Designing a minibinder against a bacterial FeS cluster biogenesis domain protein

A methionine on a helix sits at the middle of this site, offering a flexible, nonpolar side chain for a binder to pack around. Near it are a tyrosine, a glutamate, the start of the chain and loops bearing asparagines. The target is a bacterial FeS cluster biogenesis domain-containing protein, and the binder is a helical miniprotein of 79 residues. All structures and outcomes here are computed predictions, with nothing measured at the bench.

Target sequence: MNLFEITDEAKNQIEKLLKKNPGKYAVSLAVNGGGCAGFKYEWGFADTKESIAGGDHIEDWQTGRFVVDEVSMMYIAGTKIDFVEETFGSQFEISNPNSKASCGCGESFGV

Starting binder: SRRRRLRKKIVAFARLLRKKYPALMPDNAVAYFENYEDDEENFPFENAKYVFRLIMKHVGGDDEVRAAFDDVMKDLEAQ

Backbone model:
Amino acid sequence: MNLFEITDEAKNQIEKLLKKNPGKYAVSLAVNGGGCAGFKYEWGFADTKESIAGGDHIEDWQTGRFVVDEVSMMYIAGTKIDFVEETFGSQFEISNPNSKASCGCGESFGV
Amino acid sequence: SRRRRLRKKIVAFARLLRKKYPALMPDNAVAYFENYEDDEENFPFENAKYVFRLIMKHVGGDDEVRAAFDDVMKDLEAQ
Repeated sequence: MNLFEITDEAKNQIEKLLKKNPGKYAVSLAVNGGGCAGFKYEWGFADTKESIAGGDHIEDWQTGRFVVDEVSMMYIAGTKIDFVEETFGSQFEISNPNSKASCGCGESFGV
Repeated sequence: SRRRRLRKKIVAFARLLRKKYPALMPDNAVAYFENYEDDEENFPFENAKYVFRLIMKHVGGDDEVRAAFDDVMKDLEAQ
């Protein structure tokens, strides 16, 4: 499935997070109301395989697992999920080449 | 061609969903299919099936949308 892109940098960070948290099954992403575009991305963990709803999307590349909430899949369609390291911090970054909805340094768009 | 008509039907249905159910079909999802409309080699037919089935789980009591969904899925299933 190629509805969205996930970079090697983002996959590597997911692997690191799961190694540091061996009691967690997968890294999770959901979209909730609020934020600069009327919604926001919320990162977390799925504690167990059984905690993942039957309709949720799972990426499993053996060394890492990433789950997206079923409804949230519509909000990441056509996006790129990346991980950016900077001197004073690092973060997952979600960009949409068809809009400027990516929340970067100092600017927010609702498109 | 039949595949060209199908790609156009998929984009038209995505636009209908955006118009009637903007919380379920946001602009970036419509743009995703629109950007592929003229790409006969790489049009994401399987992603269209996934997206439409997912949205229709949350659409209730709308005969127009249900009929359009049934029509587009008939062609998608025949792929």

At the start, the binder's third helix lays Y50, V51, L54 and I55 across a patch formed mainly by target L3, M73 and M74, while binder K57 makes a salt bridge with target E70. The second helix supplies hydrogen bonds through N28 and N35, and the loop before it meets target Y75. Each design is built on the running best, initially this starting binder, and compared with it.

The first design, H58->Y, ranks lower. On the binder's third helix, the histidine rests against target V71. With tyrosine there is no reliable bound model to inspect, so a poor fit of the larger ring is only a guess.

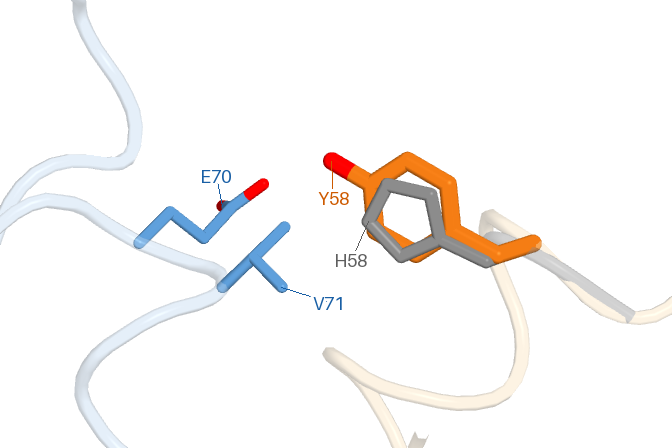
H58->Y overlaid on the earlier pose, with the old side chain gray, the new one orange and target E70 and V71 blue. Only one of the repeated predictions is pictured each time, with dashes for its possible hydrogen bonds; the text counts only contacts that most of the models share.

With A31->N, in the second helix, predicted binding is reduced. The small alanine lies against target N98, and the variant cannot be placed with confidence. Two asparagines can hydrogen bond, but putting them side by side does not guarantee the geometry.

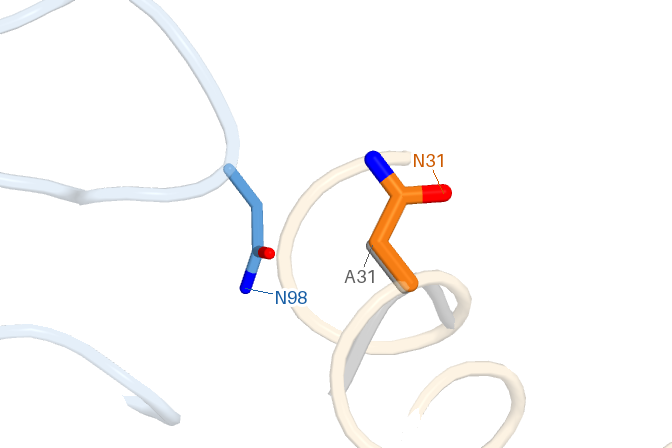
A31->N superimposed on the earlier pose beside target N98.

A turn further along, N35->A has a negative predicted effect. The binder's asparagine hydrogen bonds to target N98, which a methyl group cannot do. Losing that bond plausibly explains why the binder's placement becomes uncertain.

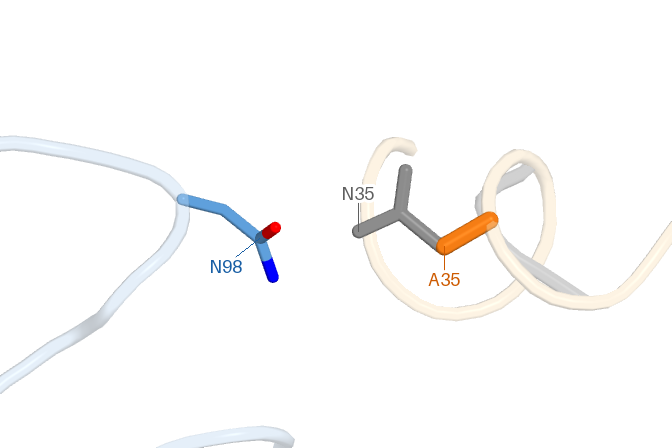
N35->A and target N98, drawn on the earlier pose.

The next design combines A31->N, N47->D and V51->Y, and it ranks far higher. On the third helix, V51 touches target L3 and M74; Y51 keeps both, reaches A77 and hydrogen bonds to the M74 backbone. Where binder N47 bonds to target N2, D47 bonds to the backbone of N2 and L3, a natural job for a carboxylate. Binder N31 only grazes target N96 and N98.

The surroundings adjust too. Binder P26 gains target F39, binder N28 gains target N96, and binder Y32 bonds to the target's N2 backbone, while N28 loses its bond to target M74 and binder H58 leaves target V71. Positions 47 and 51 look like the source of the gain, since A31->N alone ranks lower, but neither is isolated. All three replacements carry forward in the new running best.

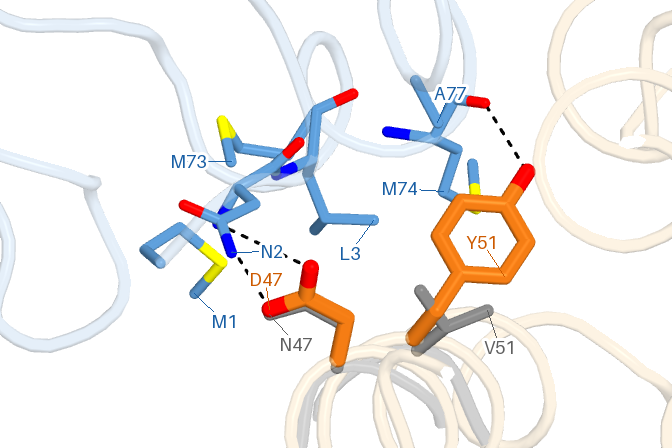
V51->Y and N47->D with target M1, N2, L3, M73, M74 and A77.

When P26->M, Y50->L and I55->F are made together, the modelled interface deteriorates sharply. The loop proline sits against target F39 and Y75, whereas methionine finds no lasting partner. Leucine at 50 keeps target L3 but gives up M1 and M73, and phenylalanine at 55 only brushes target M74. Binder M25 picks up target F39, but binder A23 and N28 lose hydrogen bonds around target Y75. The blame cannot be divided among the three.

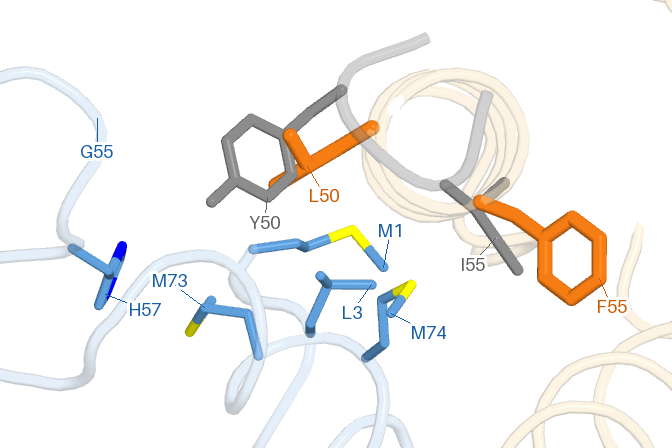
Y50->L and I55->F with target residues including M1, L3, M73 and M74.

Y51->P is predicted to be very damaging, and no convincing complex emerges. Proline offers neither the ring that covers target L3, M74 and A77 nor the hydroxyl for the backbone bond. It also tends to disrupt helices, so the result may reflect the binder's fold as well as its contacts.

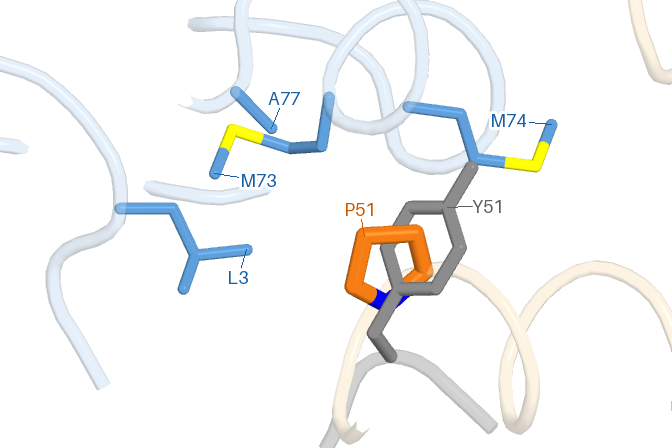
Y51->P facing target L3, M73, M74 and A77.

A design carrying A29->S, L54->V and I55->A ranks far lower. In the running best, binder A29 lightly touches target M74 and A77, L54 lies across target E70, M73 and M74, and I55 also meets M74. The variant has no dependable placement. Shortening both third-helix side chains probably uncovers the methionine, though the serine may contribute.

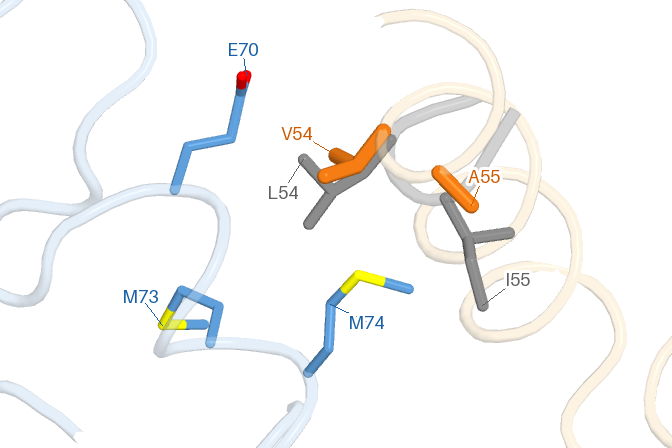
L54->V and I55->A near target E70, M73 and M74.

For Y32->N, the predicted effect is strongly negative. This second-helix tyrosine packs against target L3 and G78 while bonding to the N2 backbone. Asparagine is probably too short to do both jobs, and the binder no longer settles into a clear position.

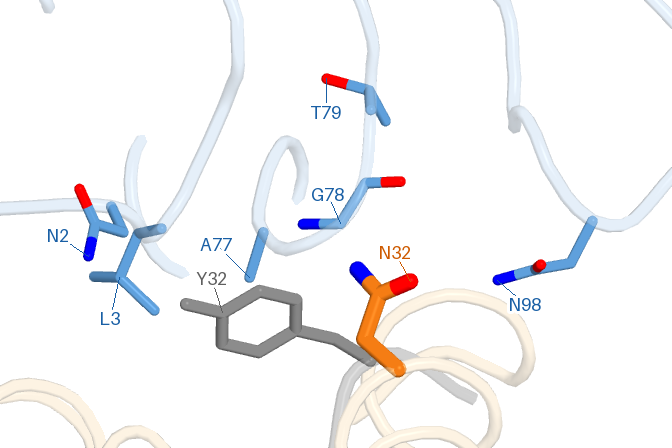
Y32->N on the earlier pose, among target N2, L3, A77, G78, T79 and N98.

H58->I greatly reduces predicted binding. The histidine now leans on target M74, and isoleucine does the same. The one visible loss is elsewhere, in the bond from the binder's A23 backbone to target Y75, so the local contacts do not explain a drop this large.

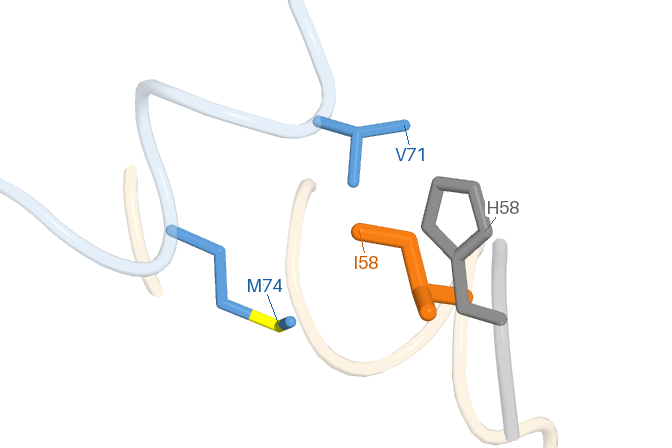
H58->I next to target V71 and M74.

With I55->T, the design ranks lower. Both side chains touch target M74 and both are beta-branched, but threonine is smaller and carries a hydroxyl. The likely cost is a looser, more polar contact with a nonpolar partner.

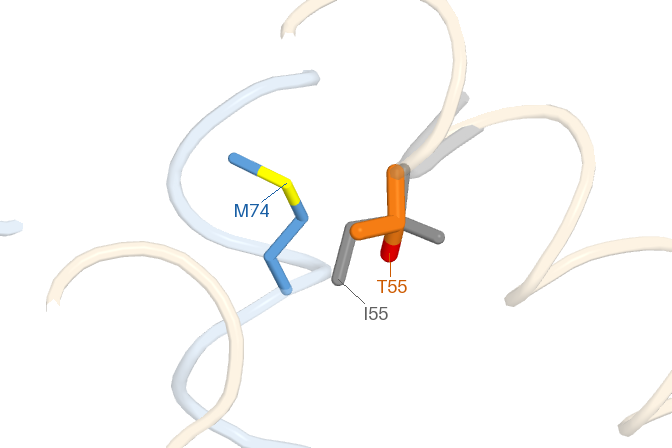
I55->T against target M74.

Next door, L54->D is predicted to be highly damaging. Leucine packs against target E70, M73 and M74, while the aspartate variant yields no trustworthy complex. A negative charge beside two methionines and a glutamate would presumably suffer from both burial and repulsion.

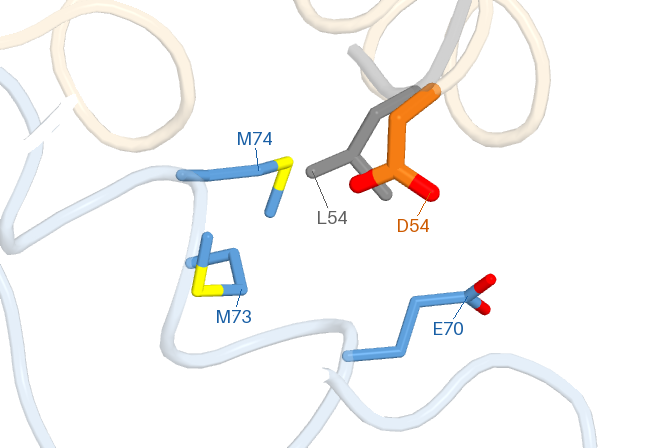
L54->D laid over the earlier pose with target E70, M73 and M74.

Combining K19->D, Y50->L and Y51->F has a large negative predicted effect, leaving the bound arrangement unresolved. Binder K19, on the first helix, has no stable contact with the target. Leucine offers less surface than Y50 spreads over target M1, L3 and M73, and phenylalanine lacks the hydroxyl for bonding to the target's M74 backbone. Either loss could matter, but this design does not separate them from each other or from the charge reversal.

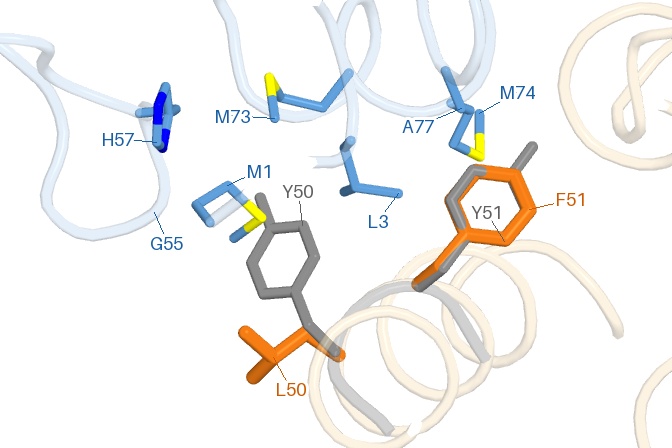
Y51->F and Y50->L on the earlier pose, with target residues including M1, L3, M73, M74 and A77.

With L24->R, in the loop before the second helix, the modelled interface improves greatly. Leucine only skims target M74 and Y75, whereas arginine packs against M74 and hydrogen bonds to Y75. Its build seems to suit this spot, with a hydrocarbon stem for the methionine and a polar tip for the tyrosine. Binder N31 also gains a bond to target N96. As the sole replacement, R24 earns the credit, and this design becomes the running best.

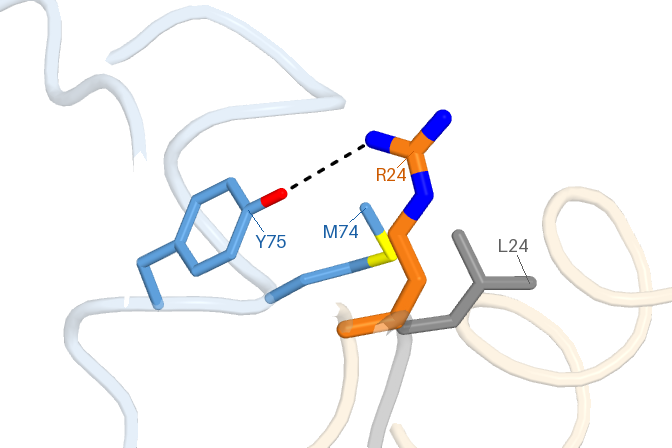
L24->R alongside target M74 and Y75.

Together, A23->L, N28->F and L54->R rank far lower. Binder A23 makes only glancing contact with target Y75, but N28 bonds to the target backbone at Y75 and A77, which phenylalanine cannot do. Arginine at 54 brings a charge to where leucine covers target M73 and M74. Without a credible model of the complex, both remain suspects.

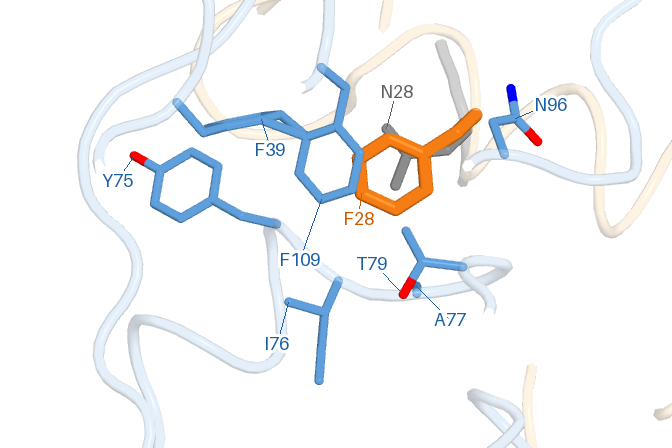
N28->F overlaid on the earlier pose, with target residues including F39, Y75, A77, T79 and N96.

Predicted binding is much reduced by N35->Y, D47->Y and L54->Y. The original residues provide a bond to target N98, a bond to the target's N2 backbone and packing around target M74, respectively. The variant cannot be positioned reliably, perhaps because bulky rings crowd places fitted to smaller side chains, though no single replacement can be blamed.

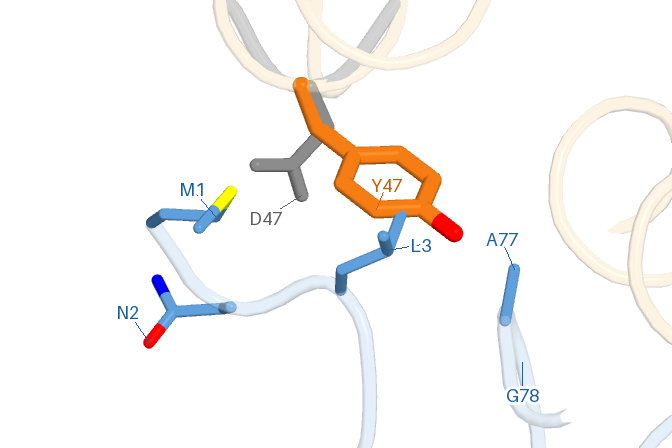
D47->Y on the earlier pose near target M1, N2, L3, A77 and G78.

With N28->L, the modelled interface deteriorates. Leucine finds packing against target F39, A77, N98 and S99, but gives up the asparagine's bonds to the Y75 and A77 backbone. Binder R24 and A29 also lose their bonds to target Y75 and A77, and binder P26 leaves target F39. New contacts from binder N31 and Y32 apparently do not compensate, which suggests that N28 helps hold this region in register.

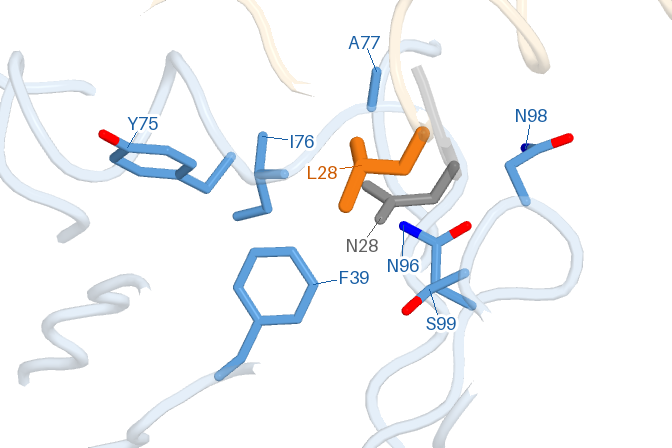
N28->L among target F39, Y75, I76, A77, N96, N98 and S99.

The best design overall carries L24->R, A31->N, N47->D and V51->Y. It ranks far higher than the starting binder, and its interface is predicted with confidence.

Final binder: SRRRRLRKKIVAFARLLRKKYPARMPDNAVNYFENYEDDEENFPFEDAKYYFRLIMKHVGGDDEVRAAFDDVMKDLEAQ

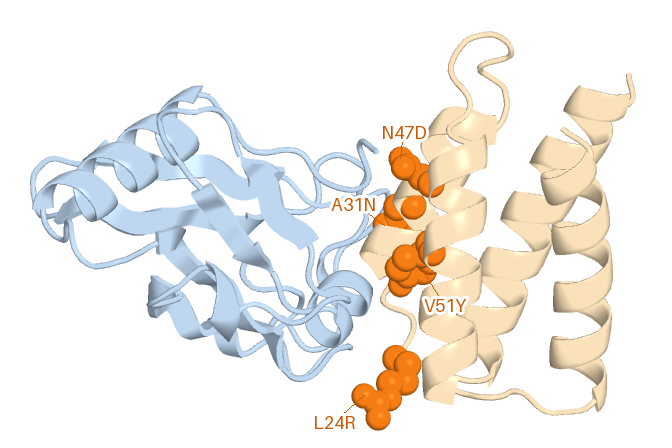
The whole final complex, with the target pale blue, the binder pale orange and side chains that differ from the start as orange spheres.

The predictions favor a binder that surrounds target M74 with close packing and hydrogen bonds to the target backbone nearby. That means nonpolar leucine and isoleucine at binder positions 54 and 55, and tyrosines at 32, 50 and 51 gathered around target L3, with Y32 and Y51 also bonding to backbone. At 24, they favor arginine, which can pack against target M74 and bond to Y75 at once.

Around that core, the preferred binder side chains are compact and polar: N28 for the target backbone at Y75 and A77, N35 for target N98, and D47 for the backbone at target N2. D47, Y51 and N31 show their benefit only as a group. Histidine at 58 outranks both alternatives tried, and the salt bridge from binder K57 is retained but untested.

The things to avoid are charge or polarity at 54 and 55, proline at 51, a short side chain at 32, and nonpolar substitutes for the asparagines at 28 and 35, even where a substitute finds new surface to touch.